The starting design was a 92-residue minibinder modelled against a DUF4905 domain-containing protein from an unclassified Edaphobacter. No binding was measured: all structures and outcomes described here were computed.

Target sequence: MLALANPGQKAGLLTRLGVEAPIATDVTEHLLPDEEIKLRSVRTREPAHYGVAFLPSGAGVSCYLYLLQEEDGDSAKILWHVVDQRQLNCWAGSSSLEMISLRDGREDALVLHDVTAGHGSGLLLKETQIFSVVNGKLHETLRTEDYHAEDHLNADERVLKRSTFLRFPDDTLEETRTSSVNDKLQKVERRYWHWSEKQQKFIASGFLKVAAATP

Starting design: MKLIPSLVYDKDDIEVYMAKIKLGEKKGKIIYDYSIKAYYKGEPVKIDYEVKGNKVYVTITLKDGKKIKLQIDVDPDSEPDKPIKAKAKIIN

Co-folded model of the target and the binder:
Amino acid sequence: MLALANPGQKAGLLTRLGVEAPIATDVTEHLLPDEEIKLRSVRTREPAHYGVAFLPSGAGVSCYLYLLQEEDGDSAKILWHVVDQRQLNCWAGSSSLEMISLRDGREDALVLHDVTAGHGSGLLLKETQIFSVVNGKLHETLRTEDYHAEDHLNADERVLKRSTFLRFPDDTLEETRTSSVNDKLQKVERRYWHWSEKQQKFIASGFLKVAAATP
Amino acid sequence: MKLIPSLVYDKDDIEVYMAKIKLGEKKGKIIYDYSIKAYYKGEPVKIDYEVKGNKVYVTITLKDGKKIKLQIDVDPDSEPDKPIKAKAKIIN
Repeated sequence: MLALANPGQKAGLLTRLGVEAPIATDVTEHLLPDEEIKLRSVRTREPAHYGVAFLPSGAGVSCYLYLLQEEDGDSAKILWHVVDQRQLNCWAGSSSLEMISLRDGREDALVLHDVTAGHGSGLLLKETQIFSVVNGKLHETLRTEDYHAEDHLNADERVLKRSTFLRFPDDTLEETRTSSVNDKLQKVERRYWHWSEKQQKFIASGFLKVAAATP
Repeated sequence: MKLIPSLVYDKDDIEVYMAKIKLGEKKGKIIYDYSIKAYYKGEPVKIDYEVKGNKVYVTITLKDGKKIKLQIDVDPDSEPDKPIKAKAKIIN
């Protein structure tokens, strides 16, 4: 692959993978000069070999998550092609993709951190989504708002709710949510997300109040 | 999800995982909490804990009602949202 590929060459490469031409053109025009399209292997329970490409929004408002499958067959070379995709609401420079290992390292999951725009009230929202690969498709296994800020300038009131996540070795996700008004902590709550084999997704418990420890 | 709780105790089929989580700040002091889970033979078990300074006292209740008590000594230099520095031992 050329180290100095121009936008047209990059769009051509994406199109050969199976990315639609309008998307390939739009993404490559917004890429930062030092960014490149990268394949990342994704471990699954399935015999097929998968990878992902995450295309950041650059200056735009959409980012893209592509599931790629490595072809087996008569070809003398190994080829990758798109088998699934998601267009996501990702504000410029504000979204990220993380990979986590599940099932004692036997399976990967894709964690997307994205931001939605605020509305005239000073609103800022962030979400976490988790995807797994199921039958050659991206399957959403968790979606939750993890940041909610409102700035009511006329009332001099700033409301913030935020969540952080920990992953325990049994694939339990612990969500700790704090609620604050004008930077004063009001409430700390905790809930747990457990993997359901029946539903093929994380299932949340209810929130319970937690007493904060202070040194 | 980059913070993974640390294994602070691993004996007699009991595993205890722990993290120190930043919740916010007040008057320049960090407000934090501990996240603790315990497992017996790989299955989660009920816990309760109490914090006294740098010591965290954990009571583990097994399925048969038996209680096991641990003392976890947290290093005072352990930063919230970083891998916790702690050591645990059985107590009565």

The binder laid its N-terminal loop and its second and third strands across a site built largely from target strands. Binder M1 rested among target I100, V111, I130, F165 and L173, while binder L3, P5, Y17, A19 and I21 covered the patch formed by target L166, F168 and P169. Farther along, binder L23, I31 and Y32 met the region around target V188, L185 and T214. The third strand also made polar contacts, with binder D33, S35 and Y39 engaging target R190, E174 and D170, respectively.

Each candidate was made from, and compared with, the best design so far, called the reference. All replacements were in the binder; residues numbered 98 and above in what follows belong to the target.

## Candidate 1: I30->L

With I30->L, the candidate ranked about level with the starting design. Neither isoleucine nor leucine at this third-strand position kept up a contact with the target, so the exchange of isomers had little to act on. The reference was unchanged.

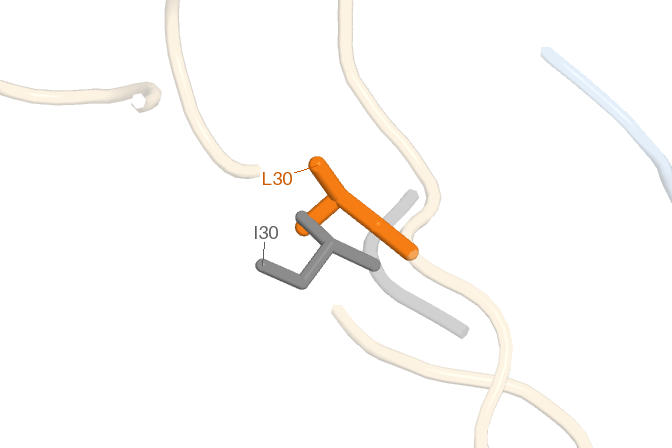
The binder's I30->L replacement, with the old side chain in gray and the new in orange; target residues, blue in the close-ups, are too distant to appear here. Throughout, dashed lines are the polar contacts of just the one model drawn; some don't hold up in repeat predictions, and the text doesn't count them.

## Candidate 2: L3->F

L3->F left the modelled interaction essentially unchanged. Leucine in the N-terminal loop had lain against target L166, whereas phenylalanine only grazed R167, and binder Y39 lost its contact with P169. The larger ring found no new surface to cover, and leucine stayed.

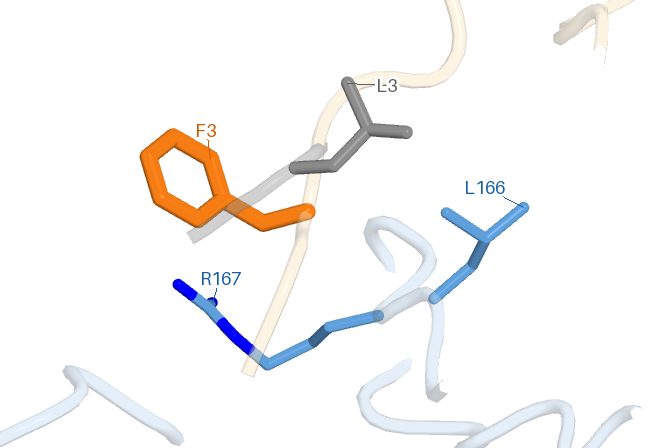
Binder L3->F beside target L166 and R167.

## Candidate 3: I31->T

The I31->T candidate was predicted to bind about as well as the reference. This third-strand residue traded a contact with target L185 for one with T214. Threonine retains the beta branching that suits a strand, and one contact may have offset the other. The replacement was not kept.

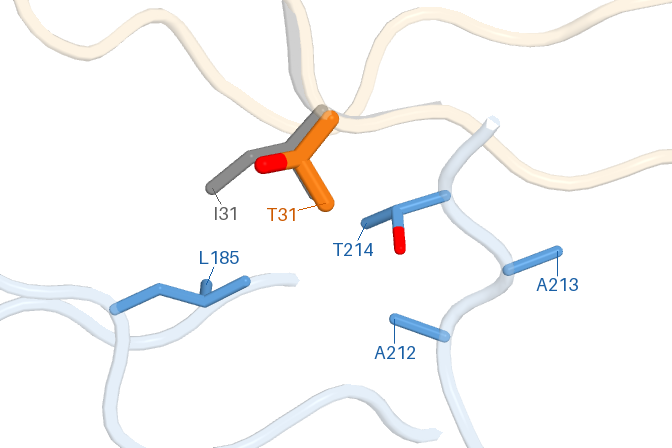
Binder I31->T with target L185, A212, A213 and T214.

## Candidate 4: M1->L

M1->L made no appreciable difference to the ranking. Leucine still reached target I100, V111, I130 and F165, though it lacked methionine's contact with L173 and backbone hydrogen bond to E98. Either nonpolar side chain apparently served in this hydrophobic pocket, and methionine remained.

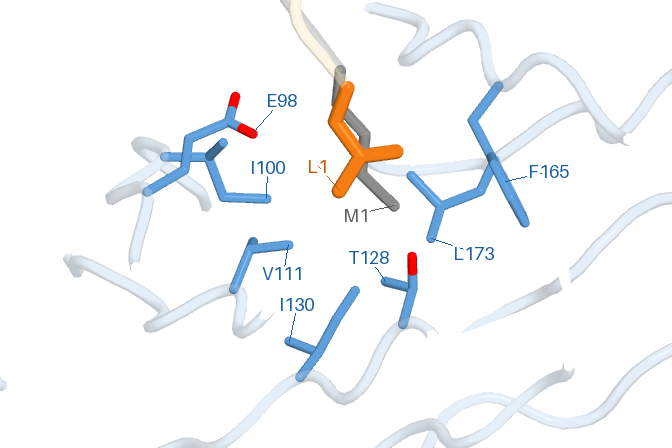
Binder M1->L among target E98, I100, V111, I130, F165 and L173.

## Candidate 5: L23->F

The modelled interaction got weaker with L23->F. Leucine on the second strand had fitted against target T178, V188 and A212. Phenylalanine kept T178 and V188 but met T176 instead of A212, and the salt bridge from binder D33 to target R190 disappeared. The bulkier ring may have disturbed that neighboring ion pair, and it was discarded.

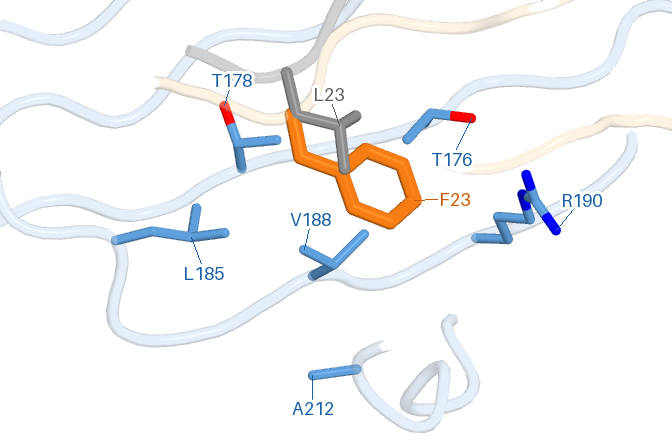
Binder L23->F with target T176, T178, V188, R190 and A212.

## Candidate 6: K37->R

The K37->R candidate ranked higher than the reference. Lysine on the third strand had simply leaned on target F168. Arginine preserved that contact, formed a salt bridge with D170, and both touched and hydrogen-bonded to T172. Both residues are positive, so the gain probably came from arginine's longer reach and its flat guanidinium group, which can donate hydrogen bonds in several directions. This candidate became the reference.

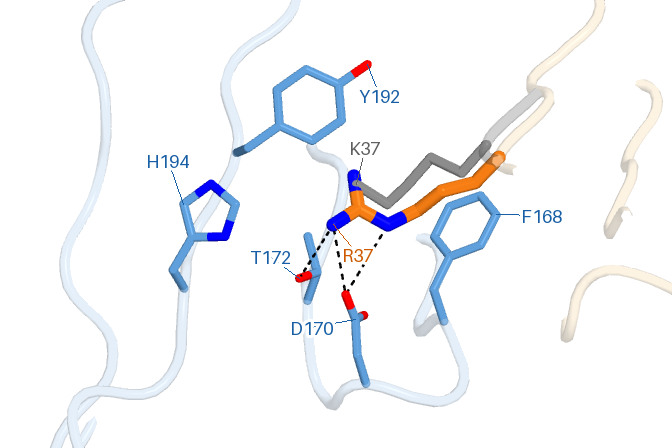
Binder K37->R near target F168, D170 and T172.

## Candidate 7: R37->N

After R37->N, the design was predicted to bind far worse. The model could no longer place the binder reliably, so no new contacts could be described. Asparagine is short and neutral, and presumably could not reproduce arginine's hold on target F168, D170 and T172. Arginine was retained.

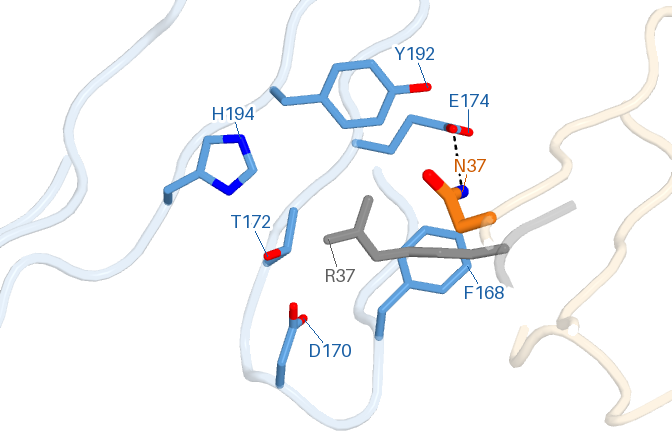
Binder R37->N with target F168, D170, T172 and E174.

## Candidate 8: K2->M

K2->M made the modelled interaction stronger. Lysine in the N-terminal loop had only brushed target E98. Methionine settled against I100, V111, F165, R167 and L173, with its backbone hydrogen-bonded to E98. It largely took over the pocket from binder M1, which let go of I130, F165 and L173.

Binder L3 also gained a contact with target T164 and main-chain hydrogen bonds to F165 and R167. A nonpolar anchor at position 2 thus seemed to shift the loop into a register where it could pair with the target strand. The new reference carried K2->M + K37->R.

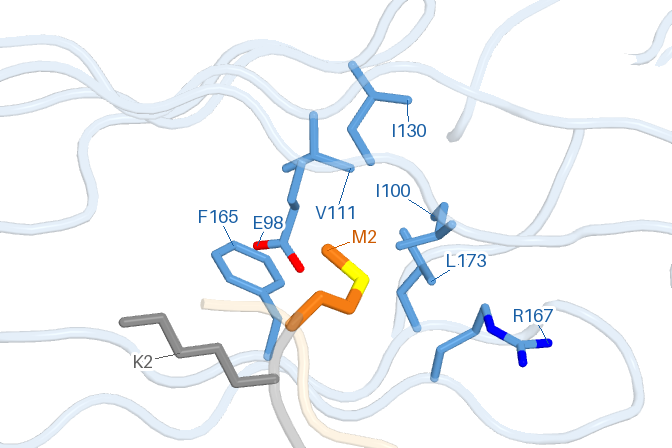
Binder K2->M among target E98, I100, V111, F165, R167 and L173.

## Candidate 9: L3->Y

L3->Y lowered the ranking. Tyrosine kept the main-chain bonds and the contact with target T164, but lost L166. Binder P5 also left L166, and a hydrogen bond that binder S35 by now made to R190 was lost; new contacts from binder I4 to R167 and I21 to L166 did not compensate. Phenylalanine had been tolerated here before the loop shifted, so leucine's shape may have mattered more in the new arrangement. Leucine stayed.

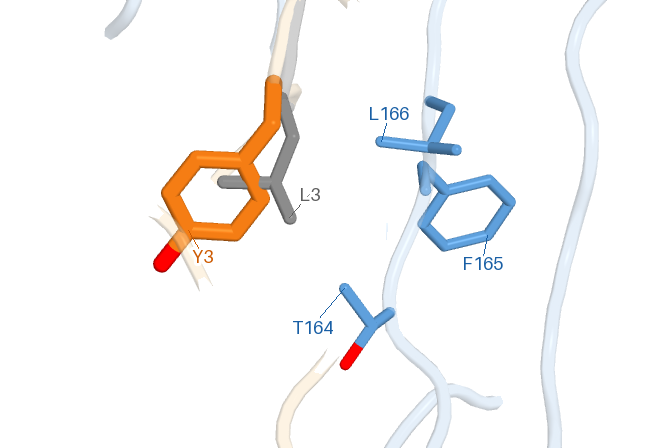
Binder L3->Y beside target T164, F165 and L166.

## Candidate 10: P44->V

The P44->V candidate was predicted to bind worse. Proline, in a binder loop, had only skimmed target D170, and valine made no lasting contact, although the backbone of binder Y34 gained a hydrogen bond to R190. These contacts did not explain the decline. Proline may have helped shape the loop, and it was retained.

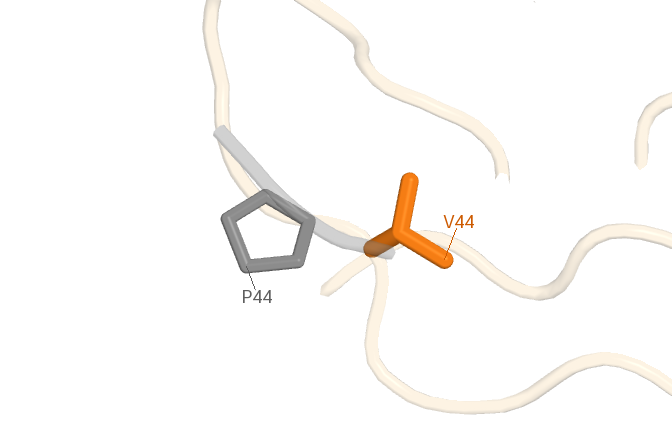
Binder P44->V, with the old binder laid onto the new pose and no target residue near enough to be drawn.

## Candidate 11: M1->Q

With M1->Q, the ranking held steady. Now that binder M2 occupied the pocket, the first residue made only glancing contact with target E98, H113 and F165, whether it was methionine or glutamine. That probably explained why a polar side chain was tolerated. The reference stood.

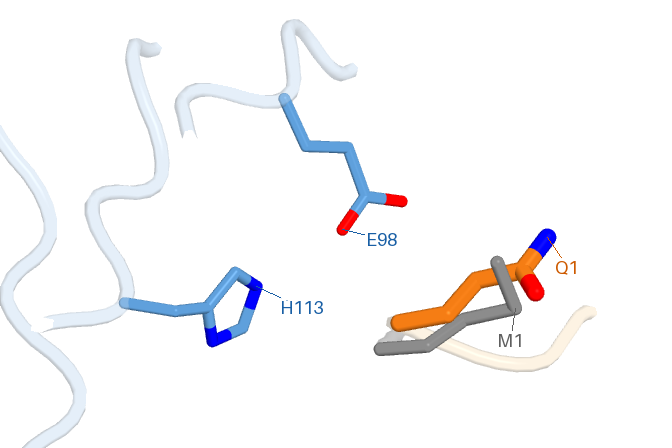
Binder M1->Q near target E98 and H113.

## Candidate 12: R37->F

R37->F gave a weaker modelled interaction. Phenylalanine lay against target F168 and P169, but gave up T172 and the salt bridge to D170. Binder P5 and Y17 both lost F168, and binder M2 lost its hydrogen bond to E98, despite new contacts from binder M1 and I21. Nonpolar bulk appeared to be an inadequate substitute for arginine's charge and reach, and the candidate was dropped.

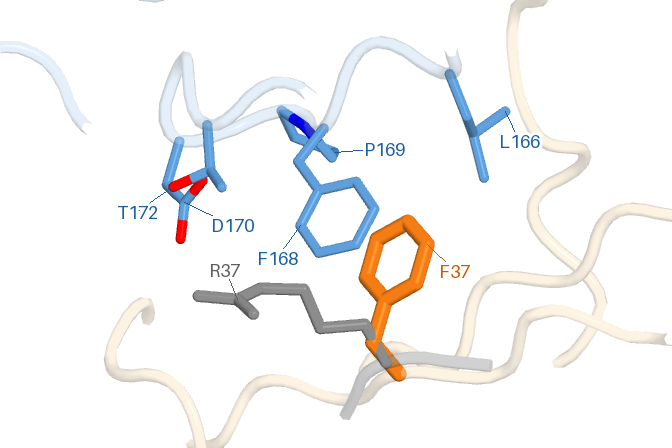
Binder R37->F with target F168, P169, D170 and T172.

## Candidate 13: Y39->E

The Y39->E candidate ranked far lower. Tyrosine on the third strand had covered target P169 and D170 and hydrogen-bonded to the latter. Glutamate held no contact, while binder R37 lost T172 and binder S35 lost its bond to R190. Removing the ring and bringing a negative charge toward D170 probably both hurt, though this replacement could not separate the two effects. Tyrosine remained.

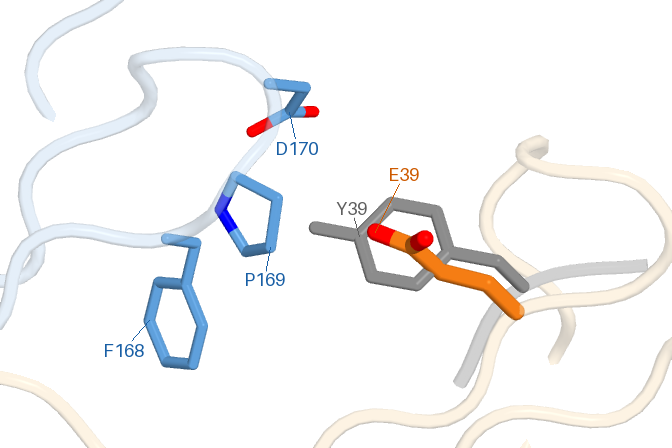
Binder Y39->E beside target F168, P169 and D170.

## Candidate 14: I4->M

I4->M was predicted to leave binding much the same. Isoleucine in the N-terminal loop had lightly touched target L166 and R167. Methionine made firmer contact with R167, but binder I21 lost T164. The extra contact brought no net benefit and was not carried forward.

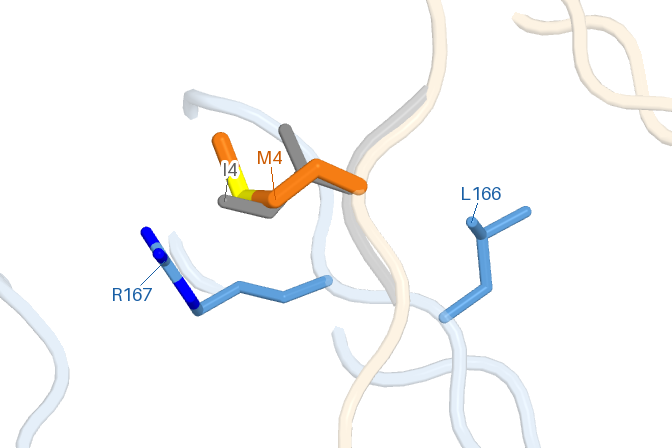
Binder I4->M beside target L166 and R167.

## Candidate 15: L3->D

The design ranked lower with L3->D. Aspartate kept the main-chain bond to target R167 but lost the one to F165, along with leucine's contacts with T164 and L166. Binder I4 gained R167, I21 moved from T164 to L166, and S35 lost R190. A short, charged side chain is a poor cover for a leucine, and the result again suggested that the shifted loop relied on binder L3, which was kept.

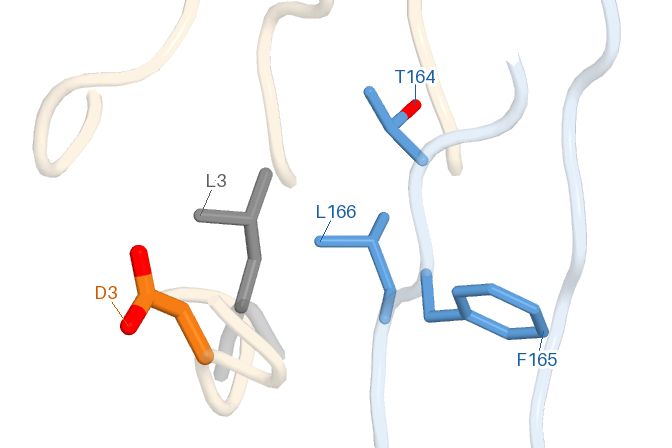
Binder L3->D beside target T164, F165 and L166.

## Candidate 16: R37->N

R37->N, this time in the reference containing M2, made the modelled interaction much weaker. Asparagine touched target F168 but reached neither D170 nor T172. Binder P5 lost L166, I31 lost L185 and S35 lost R190, against gains by binder M1 and I21. The improved N-terminal anchor evidently could not make up for the missing arginine, and the reference did not change.

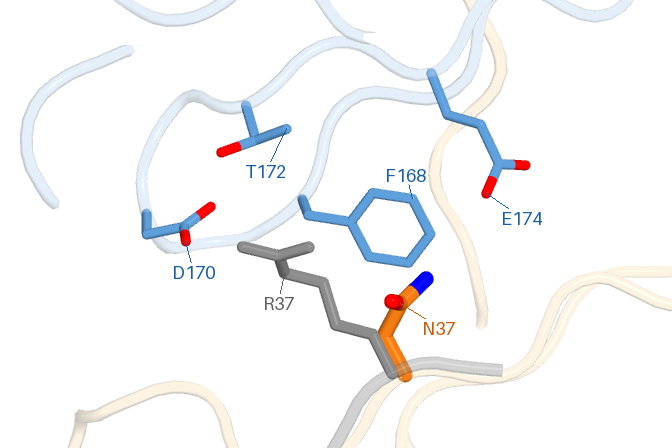
Binder R37->N near target F168, D170, T172 and E174.

## Candidate 17: M2->N

With M2->N, the design was predicted to bind worse. Asparagine left the pocket and merely grazed target E98, while binder M1 returned to I130, F165 and L173. Binder L3 lost its main-chain bond to F165, and both it and I21 lost T164. This resembled the earlier arrangement with lysine, supporting the inference that a nonpolar residue at position 2 set the loop's register. Methionine stayed.

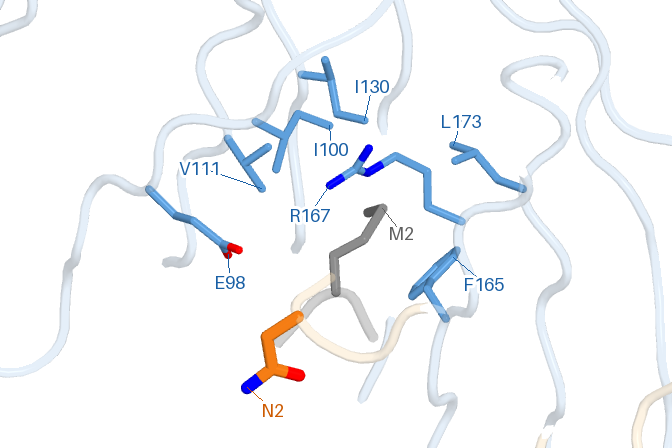
Binder M2->N with target E98, I100, V111, I130, F165 and L173.

## Candidate 18: S35->D

S35->D sent the ranking sharply down. Serine on the third strand had hydrogen-bonded to both target E174 and R190. Aspartate formed a salt bridge with R190 and touched L166, but placed its negative charge close to E174. Binder M2 lost its bond to E98 and P5 lost L166, although binder M1 and I21 gained contacts. Repulsion from E174 probably outweighed the new ion pair, whereas a neutral hydroxyl could partner either charge. Serine was retained.

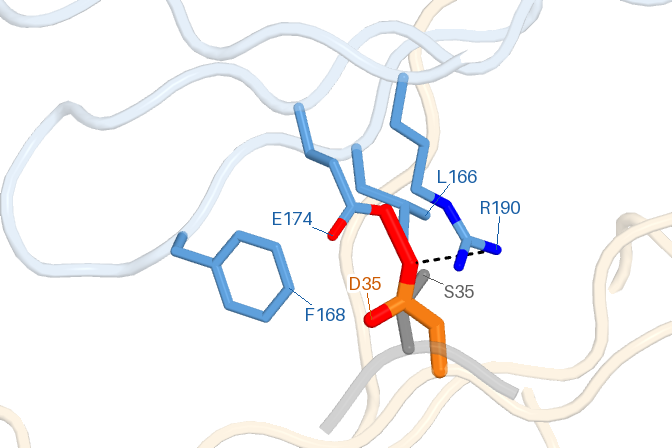
Binder S35->D with target L166, F168, E174 and R190.

## The final design and what the target favors

The best design was candidate 8, carrying K2->M + K37->R. It ranked far higher than the starting design, and its interface was predicted with confidence.

Final design: MMLIPSLVYDKDDIEVYMAKIKLGEKKGKIIYDYSIRAYYKGEPVKIDYEVKGNKVYVTITLKDGKKIKLQIDVDPDSEPDKPIKAKAKIIN

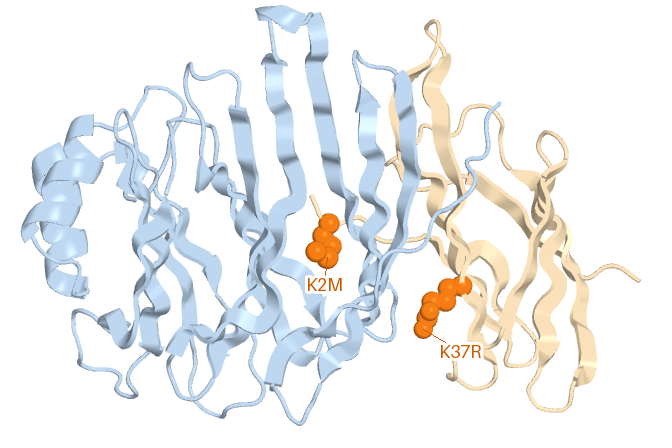
The whole final complex, with the target in pale blue, the binder in pale orange and the side chains that differ from the start as orange spheres.

The predictions favored a nonpolar anchor at binder position 2, where methionine filled the pocket formed by target I100, V111, F165 and L173. Beside it, they favored leucine at position 3, covering T164 and L166 while its backbone paired with the target strand. Binder P5, Y17 and A19 completed the cover over L166, F168 and P169, although they were never varied. Near target V188, leucine suited position 23 better than phenylalanine.

On the third strand, the predictions favored arginine at 37 to span target F168, T172 and D170, tyrosine at 39 against P169 and D170, and a small, neutral hydroxyl at 35 between E174 and R190. Positions 1, 4, 30 and 31 tolerated the replacements tried. The changes to avoid, on this computed evidence, were a polar residue at 2, tyrosine or aspartate at 3 once the loop had shifted, extra bulk at 23, valine for the proline at 44 and, above all, a short neutral residue at 37 or a negative charge facing target D170 or E174.